User: The target is a bacterial BrnT family toxin.

Target sequence: MTQLGWDEAKNLRNALKHSVNFLAMKDFDWHSVLESTDDRNNYGETRYTAIGYLKDRLHVCIYTERKGLRRIISLRKANARERRLYEEKTQKTRGKQKNRIDE

Starting nanobody: EVQLVESGGGLVQAGGFLRLSCELRGSTSRNPPMAWFRQAPGKEREFVAGMRFFEDYAEFVKGRFTISRDNAKSTVYLQMSSLKPEDTAIYFCARPGGFAGVDDVEGADYWGRGTQVTVSS

Computed backbone of the complex, before any changes:
């Protein structure tokens, strides 16, 4: 079980800039997630950039994780290019993905 | 300070191949996002290939270019084949910001100085 947290000042800036509130992450489908590790912070926290579904819309978030807490840093809707690639690689990979992963 | 150092550019005949390298220095990231852009004289810098969640390619290079990485060497490669005169440009390595799309030229945190690729007809 993973707890979510965030800095409320960052949440307000994110909502103003991207029209998405961090609270929406409670509906994030972590089973749909692909992650890239971005270890820009060396103080014992690993940063991740993740793409996955927030209900029926693909989103990108940045979060850190330490001792079971995921702290949300940024959140936005995925752009059209990210959506097309995500769908191609995870759900519609050349029609053959049902049996194996094409690389 | 983070530095990106490109190498491997040069002069090649049409139909030929080159392998560009981009070494990431001064970073502790184990698997950072990386991208290649190019710029011909008098034109805007344009996305060529990148990797964060997936390998991603501009349409004009699909099937001809392959991006890859060697994390032990902190190096990302662009394998270029079936080169055309219109591929002539300075090729830049970039590190996209954590929140930016890899194809977003304004979202890159760091840029290399570039390496010239010239494809003769």

All structures and binding changes here are computed predictions, not laboratory measurements.

What happens with the binder mutations E55L/F99I?

Model: E55 in CDR2 only grazes target K89, while F99 in CDR3 rests against target H18, V60, I62 and S74 through R76. Predicted affinity falls sharply, and no reliable pose emerges. Branched isoleucine may fit that patch poorly, though either mutation could be responsible.

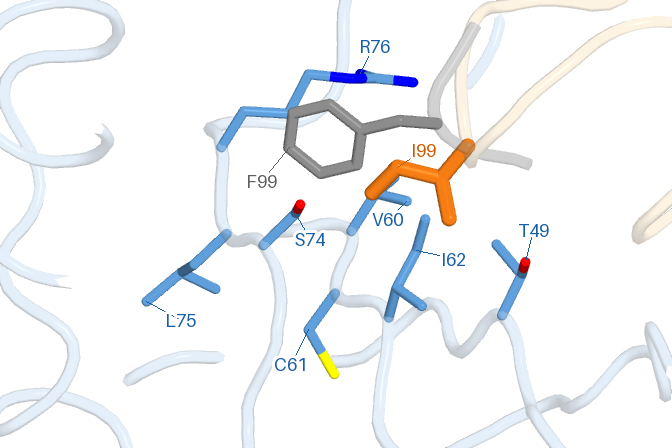
F99I is overlaid on the starting pose near target V60, I62 and R76, with the old side chain gray, the new orange and target residues blue. Only one of the repeated predictions is pictured each time, with dashes for its possible hydrogen bonds; a bond that most other predictions lack is treated as absent in the text.

User: What about R52D/G101E?

Model: R52 in CDR2 lies against target S36 and T49, and G101 in CDR3 skims target R76 and E82. The calculation strongly disfavors this candidate and cannot place it with confidence. Lost arginine packing or crowding at 101 could explain that.

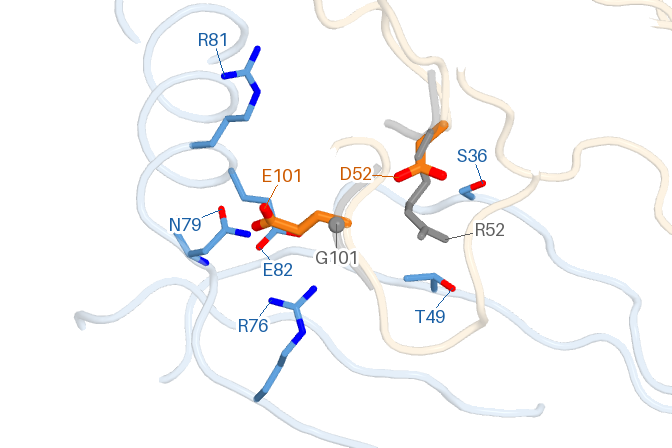
R52D/G101E is overlaid on the starting pose beside target S36, T49, R76 and E82.

User: And R95L/D109L?

Model: These CDR3 residues form salt bridges, R95 with target D38 and D109 with target R40. Predicted affinity drops steeply, leaving no dependable pose. Leucines probably offer too little to this charged stretch.

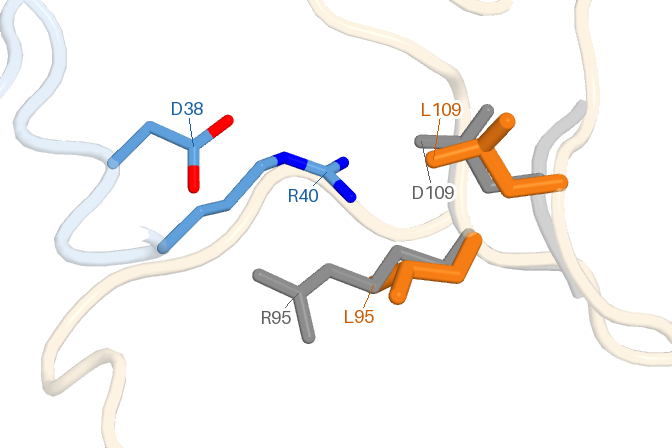
R95L/D109L is superimposed on the starting pose near target D38 and R40.

User: How does G97Y/G98W fare?

Model: In CDR3, G97 brushes target R40, and G98 makes a backbone hydrogen bond to target T49. The pair is heavily disfavored, with no settled binding mode. Two large rings may overcrowd a loop that relies on glycine's flexibility.

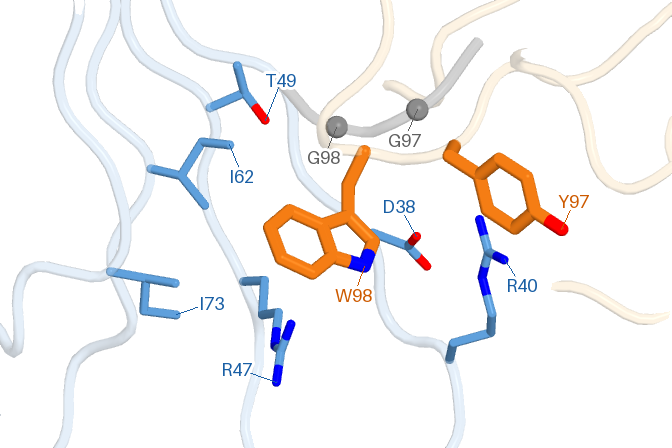
G97Y/G98W appears with target D38, R40, T49 and I62.

User: What does R52E do alone?

Model: It replaces the arginine lying against target S36 and T49. Predicted affinity falls a long way, and the binder's placement becomes uncertain. Glutamate may pack less well or be repelled by the target strand bearing E35 and D38.

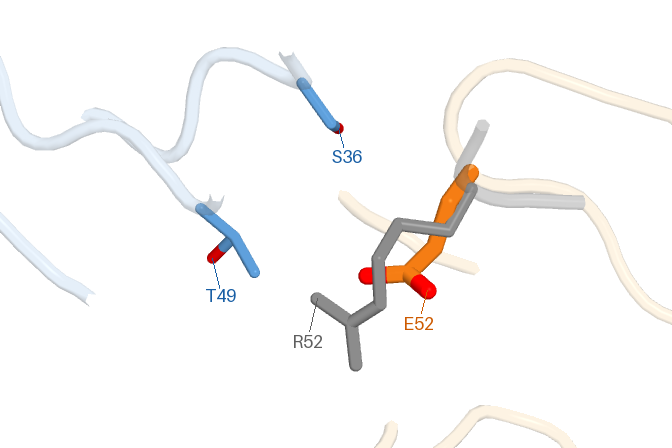
R52E is overlaid on the starting pose next to target S36 and T49.

User: What about F99N/G101P?

Model: F99 covers the target patch around V60, I62 and S74, while G101 hardly reaches target R76 and E82. The calculation favors this candidate, which becomes the current lead. N99 keeps the backbone hydrogen bond to target R76 and adds bonds to S74 and the V60 backbone, while P101 leans on target R76. These contacts, perhaps with a stiffer loop, seem to outweigh losses that include R95's salt bridge.

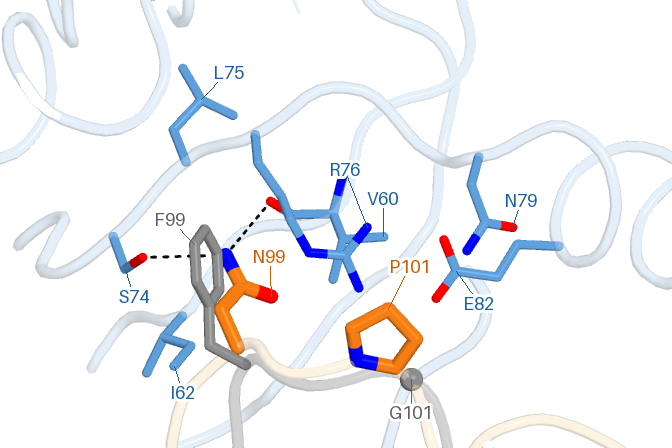
F99N/G101P is shown with target V60, I62, S74 and R76.

User: What does Y57F/N99L do to that lead?

Model: Y57 in CDR2 bonds to target R81 through its backbone, and N99 hydrogen-bonds to target V60, S74 and R76. Predicted affinity is about level, so the current lead stays. F57 keeps its bond, and L99 nestles against target V60 through I62 and S74 through R76. Hydrophobic packing may make up for asparagine's side-chain bonds.

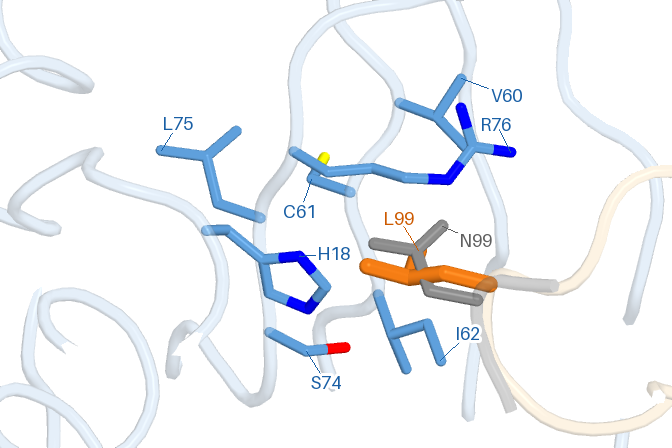
N99L is shown among target V60, C61, I62, L75 and R76.

User: And Y57D/G98W?

Model: Y57 has its backbone bond to target R81, and G98 now lightly touches target D38 and I62. This candidate is strongly disfavored by the calculation. D57 retains the bond and W98 presses against target D38 and I62, but binder F53 and N99 both lose hold of target V60. The tryptophan may wedge them away, although D57 could contribute.

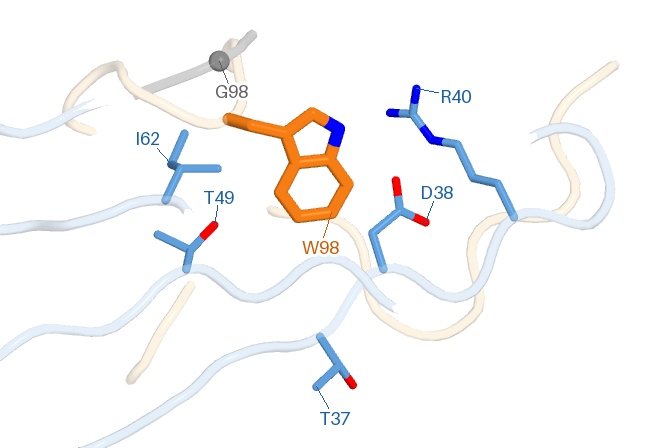
G98W appears beside target D38, T49 and I62.

User: What happens with D103K?

Model: D103 in CDR3 forms a salt bridge with target R81. Predicted affinity plunges, and no trustworthy pose remains. Reversing the charge probably turns attraction into repulsion.

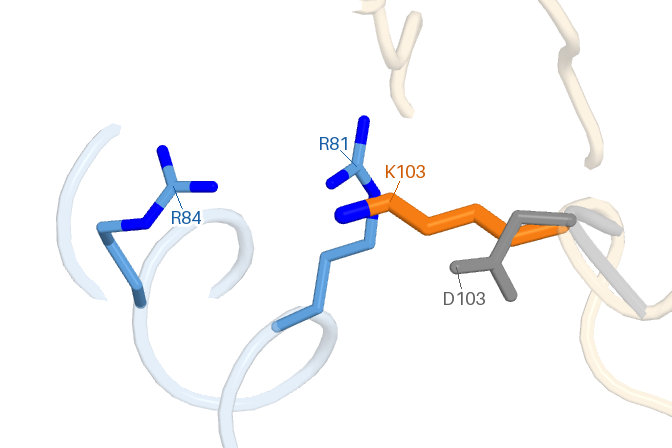
D103K is superimposed on the lead's pose near target R81 and R84.

User: How about P96A/N99S?

Model: P96 in CDR3 has no consistent target contact, whereas N99 engages target V60, I62, S74 and R76. Predicted affinity falls. S99 still bonds to target S74 and R76 but no longer reaches V60. Serine may be too short, and alanine may loosen the loop.

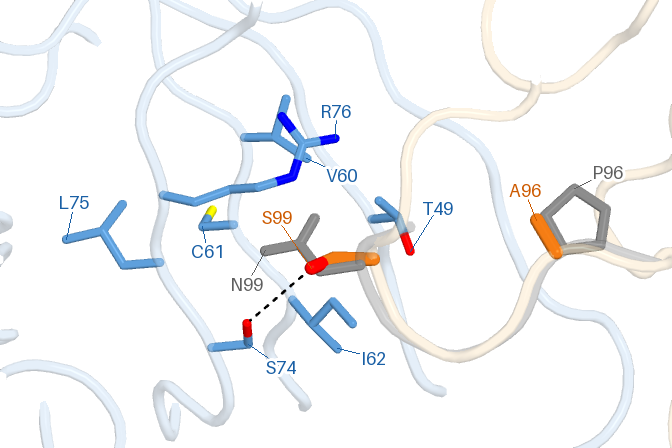
P96A/N99S is shown with target V60, I62, S74 and R76.

User: What about R52Y/F53W?

Model: R52 touches target T49 and sits near the like-charged target R76. F53, also in CDR2, covers target L34, S36, T49 through I51 and V60. The calculation shows no clear preference, and the current lead is kept. Y52 hydrogen-bonds to target T49, and W53 to that residue's backbone. The added contacts do not explain the flat result.

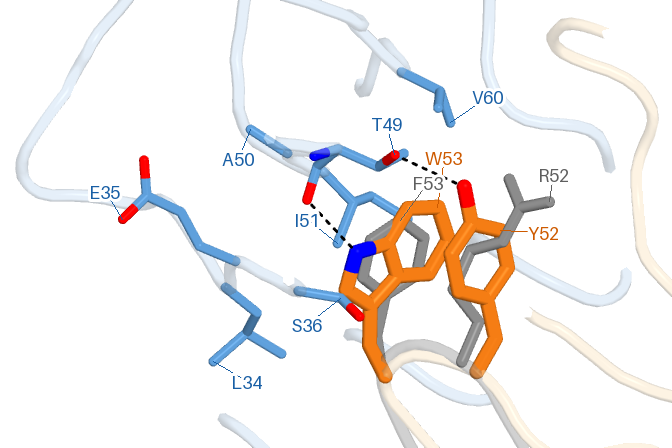
R52Y/F53W appears against target L34, S36, T49 and I51.

User: And P32H/F53W?

Model: P32 in CDR1 grazes target T37, and F53 occupies the target patch around L34 and I51. Predicted affinity rises, making this the current lead. H32 remains peripheral, while W53 hydrogen-bonds to the backbones of target L34 and T49. R95 regains its salt bridge, though N99 loses its bond to target V60. Tryptophan plausibly helps by combining a broad ring with a hydrogen-bond donor, but no candidate isolates it.

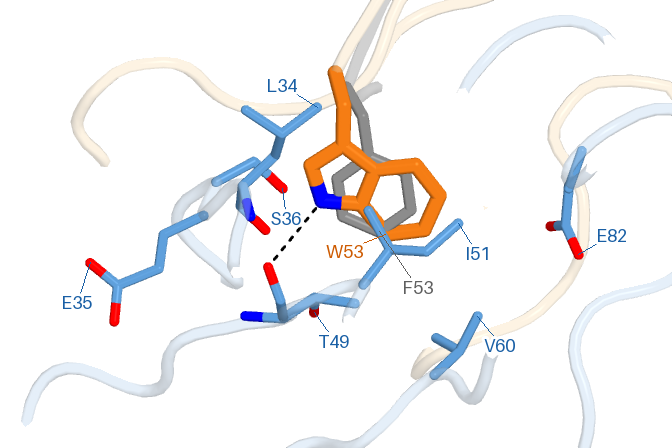
F53W is shown with target L34, T49, I51 and V60.

User: What does F54K do?

Model: F54 in CDR2 rests on target L34, L85, Y86 and K89. The mutation is favored by the calculation and joins the current lead. K54 touches only target L34 and K89, so local packing does not explain the gain. The binder may settle differently: its S29, R30 and N31 gain contacts with target R40, D39 and T37, respectively, while R95's salt bridge and W53's bond to target L34 disappear.

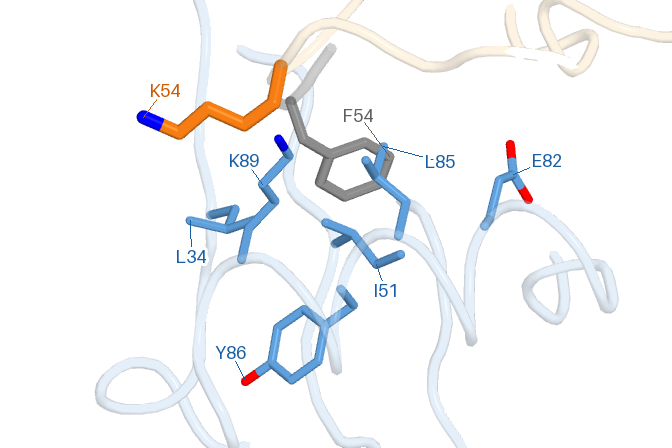
F54K appears beside target L34, L85, Y86 and K89.

User: How does G97P/D103E fare?

Model: G97 skims target R40, and D103 pairs with target R81 and hydrogen-bonds to target N79. Predicted affinity falls sharply. E103 preserves both interactions, but binder N31 and N99 lose bonds to the backbones of target T37 and V60, the latter having returned in the current lead. Proline may distort CDR3, or the longer acid may displace it.

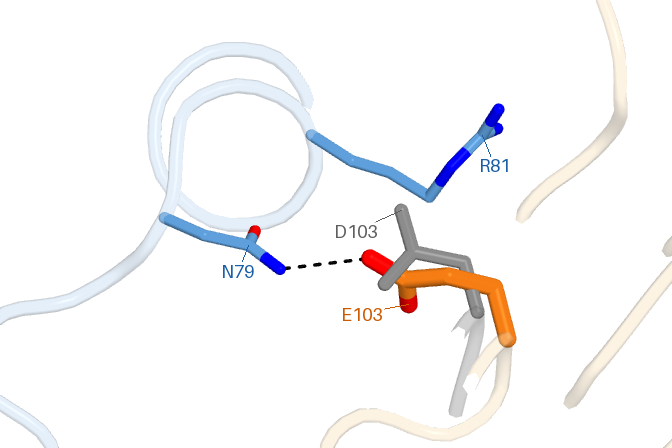
D103E is shown with target N79 and R81.

User: What about R52T/W53Y?

Model: R52 contacts target S36 and T49, and W53 spreads over the target's L34 and I51 patch while bonding to the T49 backbone. The calculation strongly disfavors the pair and finds no convincing pose. Shrinking both side chains probably removes too much packing.

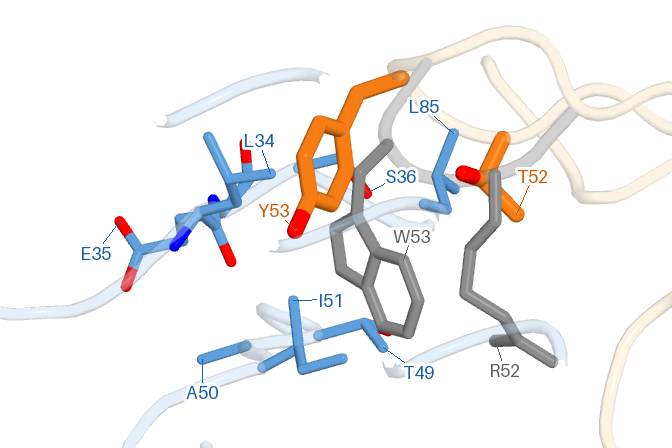
R52T/W53Y is overlaid on the lead's pose near target L34, S36, T49 and I51.

User: And N99D/D103S?

Model: N99 bonds to target V60, S74 and R76, and D103 holds target N79 and R81. Predicted affinity declines. D99 gains a salt bridge with target R76 but loses the V60 bond, and S103 scarcely reaches its former partners. The new charge pair apparently cannot repay those losses.

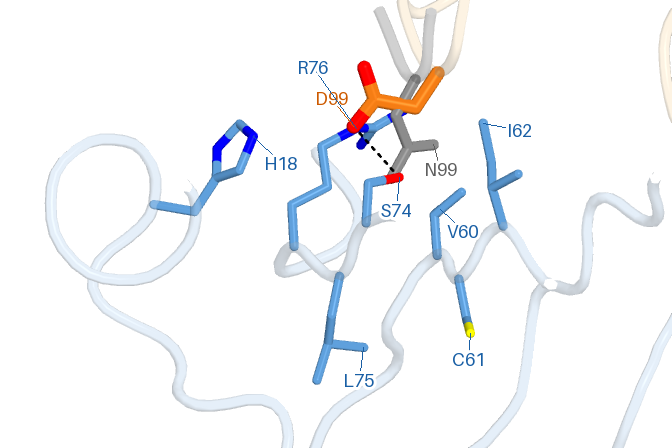
N99D appears among target V60, I62, S74 and R76.

User: Which design comes out best overall?

Model: The current lead, P32H/F53W/F54K/F99N/G101P, has far higher predicted affinity than the start and a confidently modelled interface.

Its sequence is: EVQLVESGGGLVQAGGFLRLSCELRGSTSRNHPMAWFRQAPGKEREFVAGMRWKEDYAEFVKGRFTISRDNAKSTVYLQMSSLKPEDTAIYFCARPGGNAPVDDVEGADYWGRGTQVTVSS

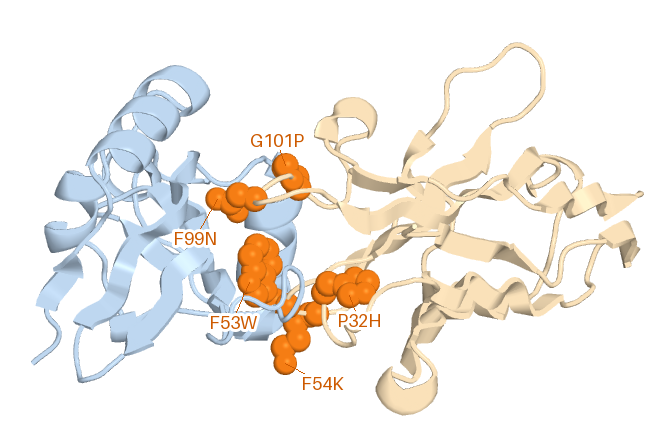
The whole complex shows the target in pale blue and the binder in pale orange, with mutated side chains as orange spheres.

User: What does this target want from a binder?

Model: The predictions favor a large aromatic at binder position 53, covering target L34, T49 and I51. Tryptophan can also bond to the backbone there. Next door, 52 seems to need a large side chain such as arginine or tyrosine, and lysine is preferred to phenylalanine at 54. In the best design, binder S29 through N31 add polar contacts along target T37 to R40.

In CDR3, the predictions favor asparagine at 99 together with proline at 101, engaging target V60, S74 and R76. Leucine also appears tolerated at 99. Aspartate suits 103, where it joins binder D56 in pairing with target R81.

The clearest things to avoid are glutamate at 52 and lysine at 103, each strongly disfavored alone. Paired mutations also argue, less directly, against replacing the glycines at 97 and 98, putting leucines at 95 and 109, or using isoleucine, serine or aspartate at 99.